The target is dynein light chain from Wallemia mellicola.

Target sequence: MTGNSADDKPKIPKAVIKNVDMSQELQQSAIDITSNALEKYTVEKDIASFIKKEFDRVHGATWHVVVGKSFGSFVTHETNHFIYFYMGTSMAFLIFKSG

Starting nanobody, numbered sequentially along the chain: EVQLVESGGGLVQAGDSLRLSCTASGRTFSNSAFAWFRQAPGKEREFVSVIRWSGGSTDYADSVRGRFSISADSAKNTVYLQMNSLKPEDTAVYYCAVVRWRNGYIVIYPGGSYHWGQGTQVTVSS

The predicted pose of the binder on its target:
């Protein structure tokens, strides 16, 4: 192919789980809720707020959410209630329960 | 449960081609996708390519785009990875995995989250 990396086919969007201590059901919920948030909002704070509120509503309080392209984190979380994943090409999501 | 067997690895020279196969047996899901990953010594397992079982949509890591091609033969429950213009940097153990399509996303887990095959070694010498 004489063409280059700018091919015409859209990339398949990927959810890449990096660190997880969470049931499969909660992991699937994290992907679903985050996908919905990304459809509705572009500002990271609004995305985080939507995800946090939905997790509290569906799975019970109290969840914490961090959204961004680059951040360090160190948290104490409840067993089986932690996920760190990327969605799309560059946005990272930290979702965990504490309290 | 699904069982995955990779084959087709070997020792080749830079610039050569090689075709890997991944044969699935047991239970599969209509909304499944199949992915190739690779792991070089001392490095984390990295995504290479994915094909959606239904509809045949494909994607590739940037490092292999244009050189590698993924395809499927549903009659044989087999996914292929055609690797052209191989480079020493492509040296790794190649694994296939069944991944799920979820709310418009292919969900990619680190090792241990989905079923992996035993892997097949690809070694590219200069």
């Amino acid at each position: 192919m004489t063409g280059n990396s700018a091919d015409d086919k859209p990339k398949i969007p990927k959810a890449v789980i990096k660190n997880v201590d969470m049931s499969q059901e909660l992991q699937q919920s994290a992907i679903d809720i985050t996908s919905n948030a990304l459809e509705k909002y572009t500002v990271e704070k609004d995305i985080a707020s939507f995800i946090k509120k939905e997790f509290d509503r569906v799975h019970g309080a109290t969840w914490h959410v961090v959204v961004g392209k680059s951040f360090g984190s160190f948290v104490t979380h409840e067993t089986n209630h932690f996920i760190y994943f990327y969605m799309g090409t560059s946005m990272a999501f930290l979702i965990f329960k504490s309290g | 449960e699904v069982q995955l067997v990779e084959s087709g690895g070997g020792l080749v020279q830079a610039g050569d081609s090689l075709r890997l196969s991944c044969t699935a047996s047991g239970r599969t899901f209509s909304n499944s996708a199949f992915a190739w990953f690779r792991q070089a010594p001392g490095k984390e397992r990295e995504f290479v390519s994915v094909i959606r079982w239904s509809g045949g949509s494909t994607d590739y890591a940037d490092s292999v785009r244009g050189r590698f091609s993924i395809s499927a033969d549903s009659a044989k429950n087999t996914v292929y990875l055609q690797m052209n213009s191989l480079k020493p940097e492509d040296t790794a153990v190649y694994y296939c995995a069944v991944v799920r399509w979820r709310n418009g996303y292919i969900v990619i887990y680190p090792g241990g989250s989905y079923h992996w095959g035993q892997g097949t070694q690809v070694t590219v010498s200069s």

All structures and effects here are computed predictions; no binding was measured.

True or false: p.Tyr105Leu in the binder's CDR3 would boost predicted affinity.

Prediction: False; affinity falls. Tyr105 lies against target Pro13, Lys14, Ala15, Ser35 and Met87, whereas the leucine design finds no reliable placement. Leucine is hydrophobic but probably cannot cover the same broad surface.

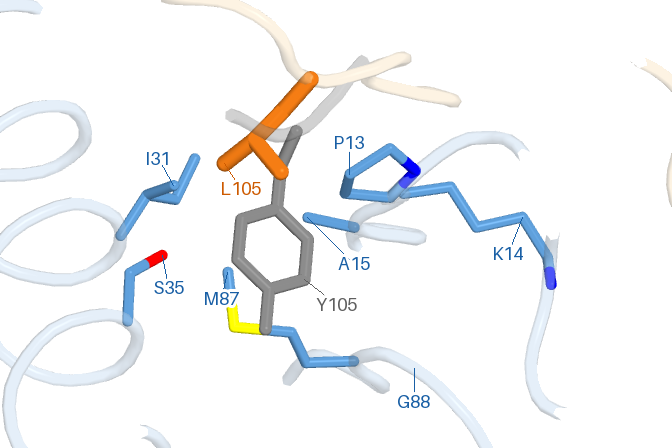
p.Tyr105Leu near target Pro13, Lys14 and Met87, with the old side chain gray, the new one orange and target residues blue. Here and below, any dashes link polar atoms that lie close in one sampled model; the text counts only contacts that most of the models share.

Does p.Tyr105Gln, at the same position, tighten modelled binding?

Prediction: No, binding weakens. Again the binding geometry is uncertain. A flexible, polar amide seems a poor substitute for a flat ring against the target's proline and methionine.

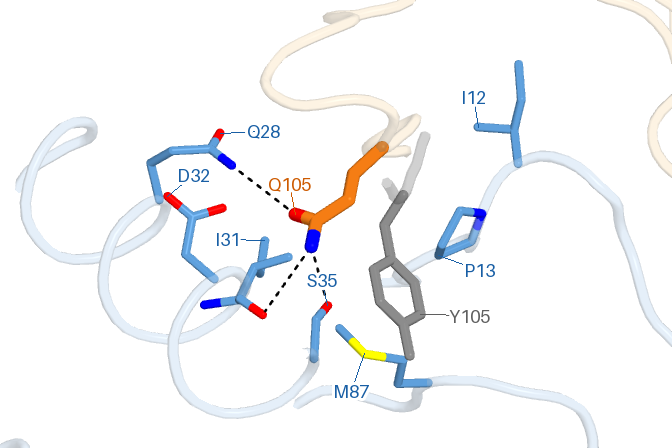
p.Tyr105Gln near target Pro13, Ser35 and Met87.

If we introduce p.Ala33Pro in CDR1, should we expect improvement?

Prediction: Yes, and this design becomes the parent. Neither residue steadily touches the target. Elsewhere, binder Arg100 gains a hydrogen bond to target Gln24, while binder Pro110 eases off target Ile17. Proline may act indirectly by stiffening the loop.

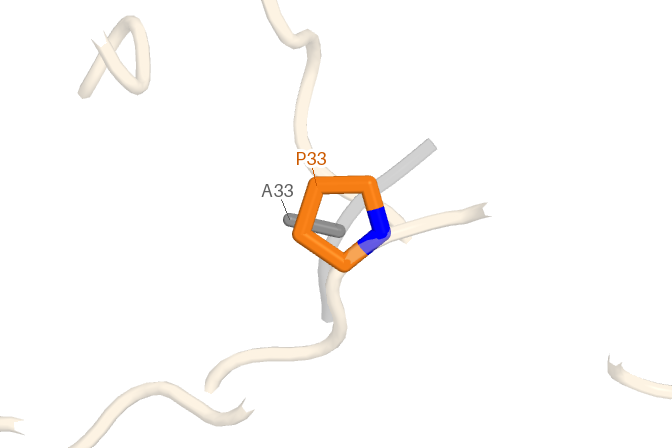
p.Ala33Pro, with no target residue close enough to draw.

True or false: p.Ile106Val/p.Tyr109Asp in CDR3 would raise predicted affinity.

Prediction: True; affinity rises, and both mutations are kept. Val106 preserves isoleucine's contact with target Ile12 and its backbone hydrogen bonds to Pro13 and Ala15. It also reaches target Lys14, which binder Ile108 releases. Asp109 meets target Ile17 as tyrosine did. These small differences single out neither mutation.

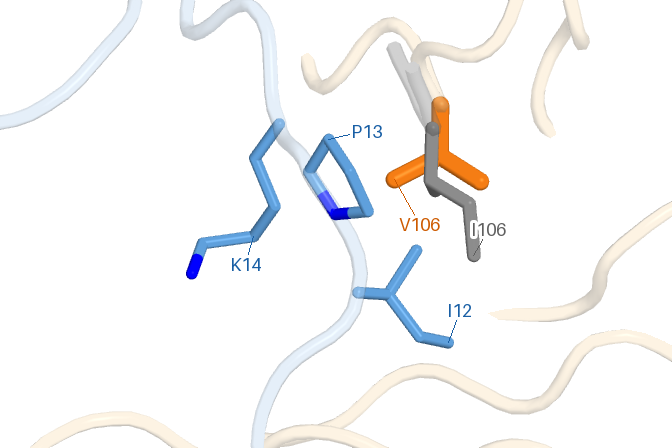
p.Ile106Val beside target Ile12, Pro13 and Lys14.

Does p.Arg100Asn/p.Tyr105Val/p.Pro110Phe in CDR3 strengthen modelled binding?

Prediction: No, binding worsens. Asn100 loses the hydrogen bond to target Gln24, Val105 trades target Ser35 for Ile31, and binder Arg102 loses its salt bridge to target Asp32. Phe110 adds packing on target Val16 and a backbone bond to Ile17. Losing the Tyr105 ring is a plausible cause, though not isolated here.

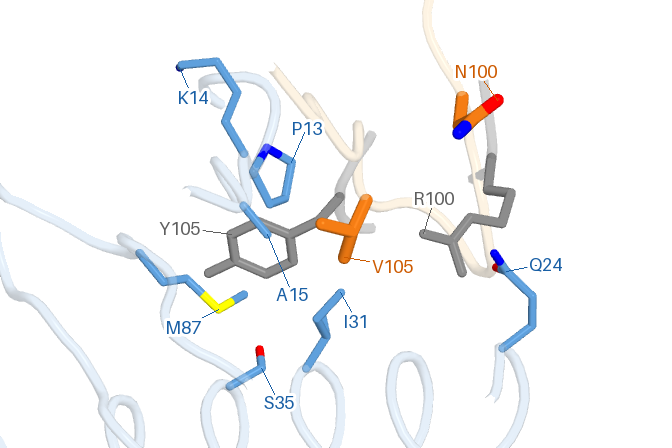
p.Tyr105Val and p.Arg100Asn with target Pro13, Gln24, Ile31 and Met87.

Should we expect a gain from p.Asn103Lys in CDR3?

Prediction: No meaningful change, so the parent stays. Asn103 only grazes target Asp32, Ser35 and Asn36. Lysine rests against Asp32 without forming a salt bridge, so the opposite charges apparently contribute little.

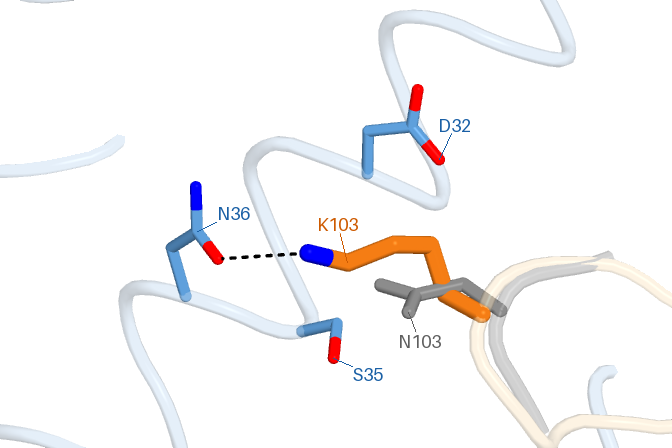
p.Asn103Lys near target Asp32, Ser35 and Asn36.

True or false: p.Asp59Thr in CDR2 would increase predicted affinity.

Prediction: False; affinity drops sharply. The parent's Asp59 touches target Lys11 and forms a salt bridge with Lys14. With neutral threonine, no dependable complex emerges, suggesting that negative charge helps anchor this lysine-rich stretch.

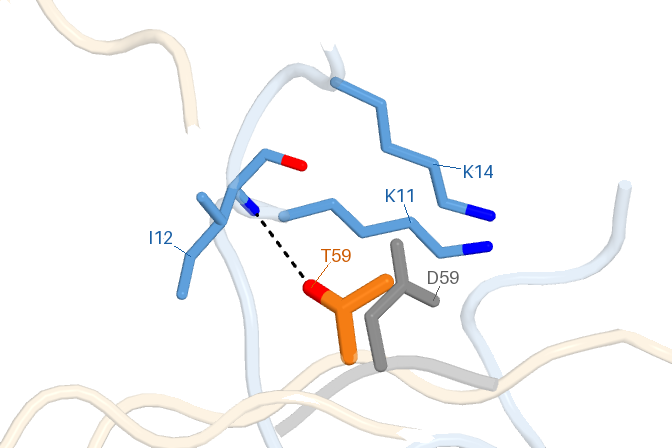
p.Asp59Thr near target Lys11, Ile12 and Lys14.

Does p.Arg100Asn/p.Arg102Pro/p.Gly104Trp in CDR3 help the modelled binder stick?

Prediction: No, binding is far weaker. In the parent, Arg100 bonds to target Gln24, Arg102 lies on target Gln28 and Ile31 while pairing with Asp32, and Gly104 brushes target Pro13. The new design cannot be placed reliably. Proline and bulky tryptophan could distort the loop, but individual effects are unresolved.

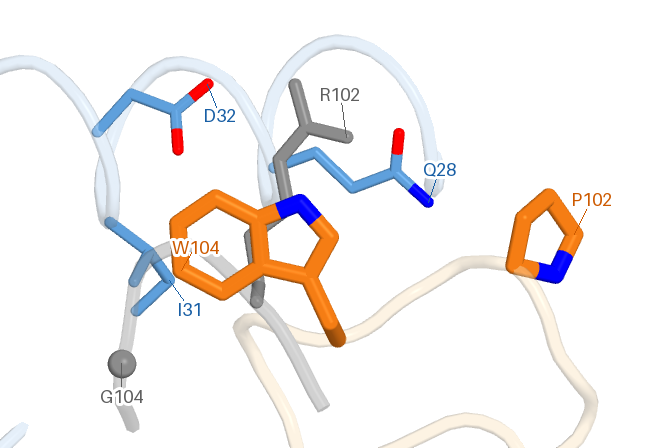
p.Arg102Pro and p.Gly104Trp overlaid on the parent's pose, near target Gln28, Ile31 and Asp32.

If we introduce p.Val107Thr in CDR3, is improvement expected?

Prediction: No, expect a steep decline. The parent's Val107 sits against target Ile31, and the threonine design has no convincing binding position. Threonine matches valine's shape but replaces a methyl with a hydroxyl, which probably suits this hydrophobic spot poorly.

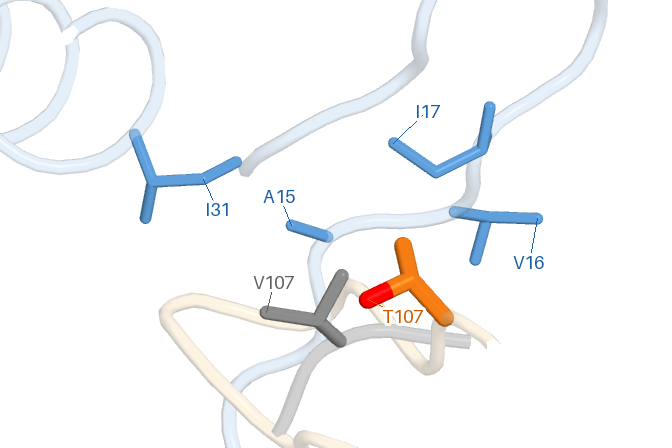
p.Val107Thr overlaid on the parent's pose, near target Ile17 and Ile31.

True or false: p.Val107Gly would boost predicted affinity.

Prediction: False; affinity plunges, and placement is again uncertain. Glycine removes the side chain that met target Ile31 and frees the backbone. Together with threonine, it suggests a need for nonpolar bulk here.

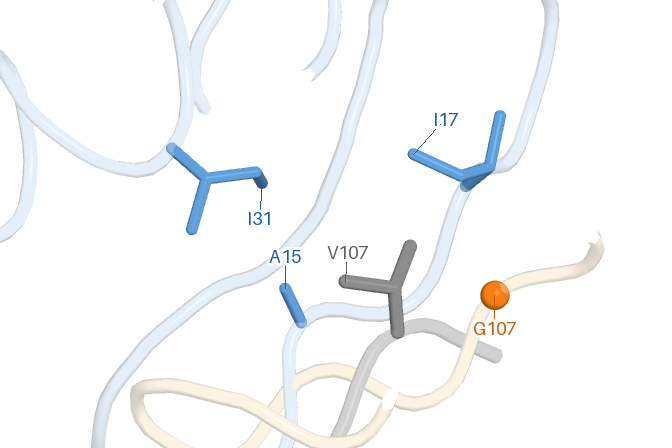
p.Val107Gly overlaid on the parent's pose, near target Ala15, Ile17 and Ile31.

Does p.Asn103Ser in CDR3 tighten modelled binding?

Prediction: Yes, binding improves, giving a new parent. Asparagine's glancing contacts become hydrogen bonds, one to target Asp32 and one from the binder's backbone to target Ser35. A short hydroxyl side chain seems to fit this helix better than asparagine or lysine.

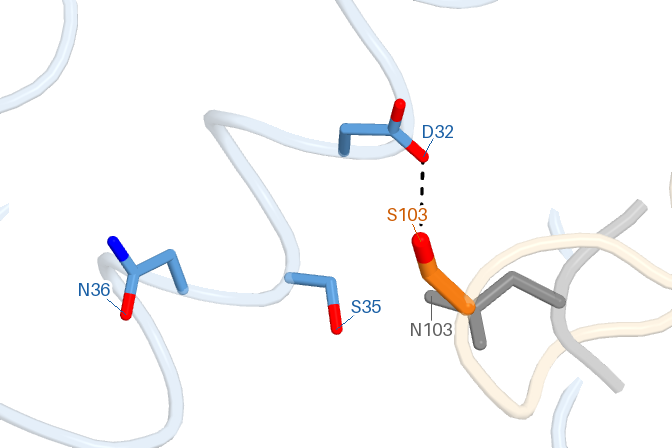
p.Asn103Ser beside target Asp32, Ser35 and Asn36.

Should we expect p.Arg102Tyr/p.Ser113Asn in CDR3 to help?

Prediction: Yes, and both carry forward. Tyr102 still covers target Gln28 and Ile31, giving up the Asp32 salt bridge; position 113 makes no steady contact either way. Binder Arg100 now packs against target Gln24 and bonds to Gln27. Binder Asp59 shifts its packing from target Lys14 to Ile12, and binder Ser103 loses its bond to target Ser35. The ring may suit the helix surface, but neither mutation is tested alone.

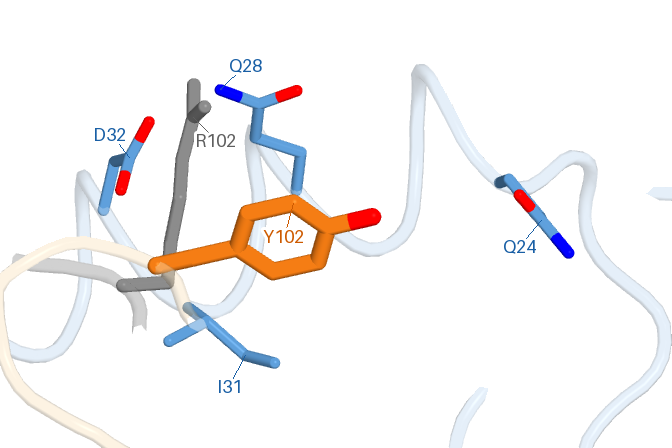
p.Arg102Tyr with target Gln28, Ile31 and Asp32.

True or false: p.Ile108Glu in CDR3 would raise predicted affinity.

Prediction: False; affinity falls greatly. Glutamate keeps the backbone bonds to target Ala15 and Ile17 but exchanges packing on Lys14 and Val16 for a salt bridge with Lys14. The binder shifts, its Arg52 and Ser57 leaving target Ile12 and its Asp59 losing packing on target Lys11. Charge pairing apparently cannot replace isoleucine's fit.

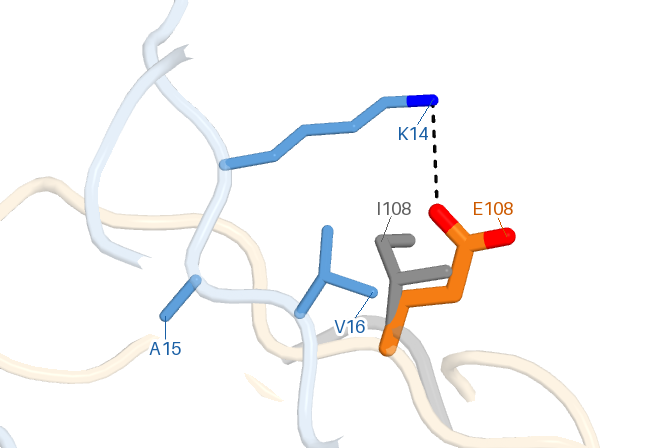
p.Ile108Glu beside target Lys14, Ala15 and Val16.

Does p.Val50Asn/p.Asp109Ser, spanning CDR2 and CDR3, strengthen modelled binding?

Prediction: No, binding is much worse. Asn50 loses valine's faint contact with target Ile12 and Lys14, while Ser109 still meets target Ile17. The binder moves: its Trp101 and Pro110 gain contacts, but its Phe47 leaves target Lys14, and its Arg52 and Ser57 leave target Ile12. The contacts do not reveal which mutation is responsible.

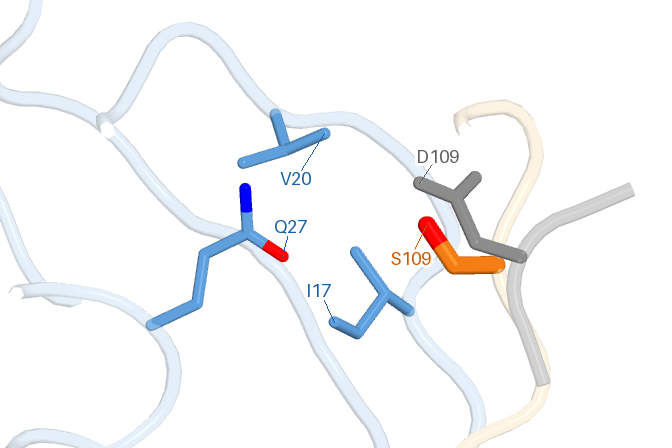
p.Asp109Ser near target Ile17, Val20 and Gln27.

If we introduce p.Ile108Leu in CDR3, should we expect improvement?

Prediction: No, expect a large decline. Isoleucine lies on target Lys14 and Val16, yet its isomer yields no trustworthy arrangement. Like glutamate, leucine lacks the branch next to the backbone that favors an extended strand, so shape probably matters alongside hydrophobicity.

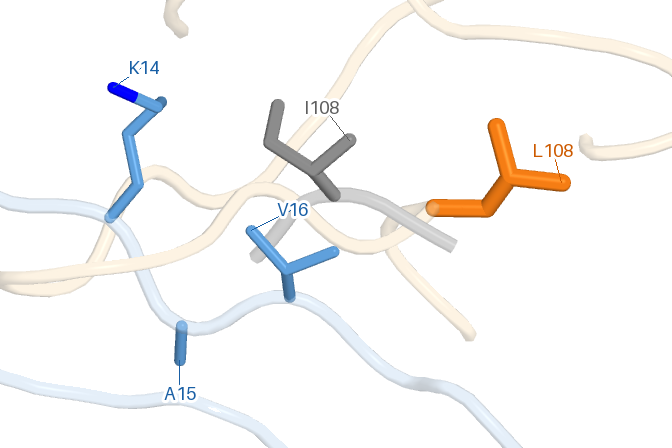
p.Ile108Leu overlaid on the parent's pose, beside target Lys14 and Val16.

True or false: p.Thr58Ile/p.Tyr105Ile, in CDR2 and CDR3, would increase predicted affinity.

Prediction: False; affinity drops substantially. Where threonine scarcely touched, Ile58 meets target Lys9 and forms backbone bonds with Pro10 and Ile12. Ile105 swaps target Ser35 for Ile31. The binder repositions, its Asp59 losing packing on target Ile12 and its Val106 on target Lys14. The decline fits the other Tyr105 replacements, although Ile58 may contribute.

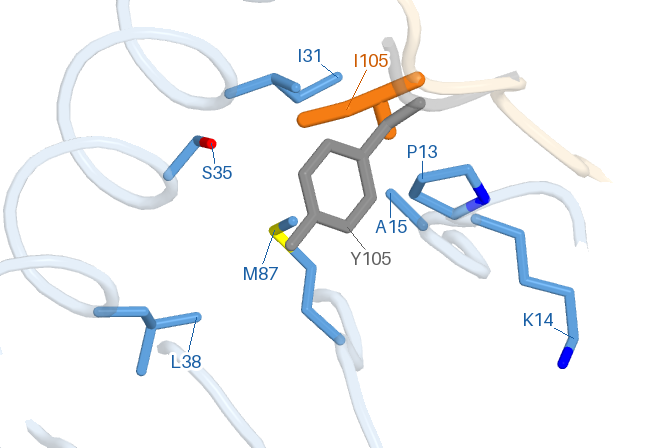
p.Tyr105Ile near target Pro13, Ile31, Ser35 and Met87.

Does p.Arg52Ile/p.Trp53Val/p.Tyr114Leu, across CDR2 and CDR3, tighten modelled binding?

Prediction: Yes, binding improves, and all three are kept. Ile52 touches target Ile12 as arginine did; positions 53 and 114 have no steady contact before or after. Removing positive charge near the target's lysines might help, but the contacts do not explain the gain.

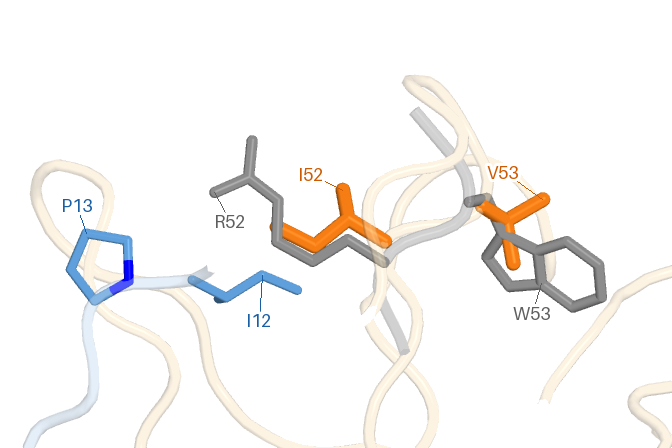
p.Arg52Ile and p.Trp53Val with target Ile12 and Pro13.

Should we expect a gain from p.Ser57Tyr/p.Val106Tyr, in CDR2 and CDR3?

Prediction: No, expect a severe decline. Beyond serine's contact with target Ile12, Tyr57 reaches Lys11 and bonds to the Ile12 backbone. Tyr106 keeps valine's contacts and adds packing on target Pro13. Binder Asp59 gains a salt bridge to target Lys11 but loses its hold on Ile12, and binder Phe47 leaves target Lys14. Despite further new contacts from binder Trp101 and Val107, the two rings may crowd this region.

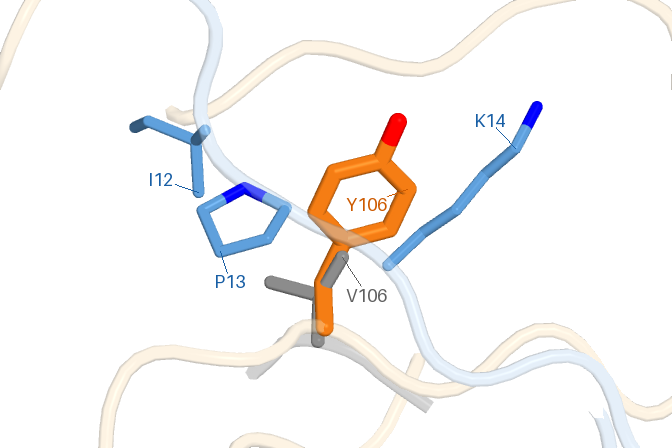
p.Val106Tyr beside target Ile12, Pro13 and Lys14.

The best design carries p.Ala33Pro/p.Arg52Ile/p.Trp53Val/p.Arg102Tyr/p.Asn103Ser/p.Ile106Val/p.Tyr109Asp/p.Ser113Asn/p.Tyr114Leu. It is predicted to bind far better than the starting nanobody, with a confidently modelled interface.

Final sequence: EVQLVESGGGLVQAGDSLRLSCTASGRTFSNSPFAWFRQAPGKEREFVSVIIVSGGSTDYADSVRGRFSISADSAKNTVYLQMNSLKPEDTAVYYCAVVRWYSGYVVIDPGGNLHWGQGTQVTVSS

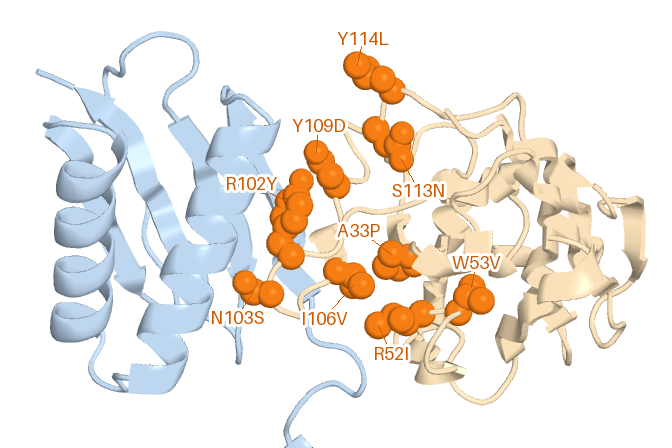
The final complex, with the target pale blue, the binder pale orange and changed side chains as orange spheres.

The predictions favor a CDR3 that pairs backbone to backbone with target Pro13, Ala15 and Ile17 through binder positions 106 and 108. This segment prefers an aromatic Tyr105 against target Pro13 and Met87, a compact hydrophobic residue at 106, nonpolar Val107 near target Ile17 and Ile31, and isoleucine at 108 over target Lys14 and Val16.

Along the target's helix, they favor binder Ser103 bonding to Asp32, with binder Tyr102 covering Gln28 and Ile31 and binder Arg100 reaching Gln24 and Gln27. Acidic binder Asp59 pairs with target Lys14, which binder Phe47 also touches, while binder Ile52 and Ser57 flank target Ile12.

The predictions argue against removing the ring at binder position 105 or the charge at 59, making 107 polar or tiny, replacing Ile108 even with leucine, and enlarging 57 and 106 together. New contacts are no sure gain when they displace the existing hold on target Ile12 and Lys14.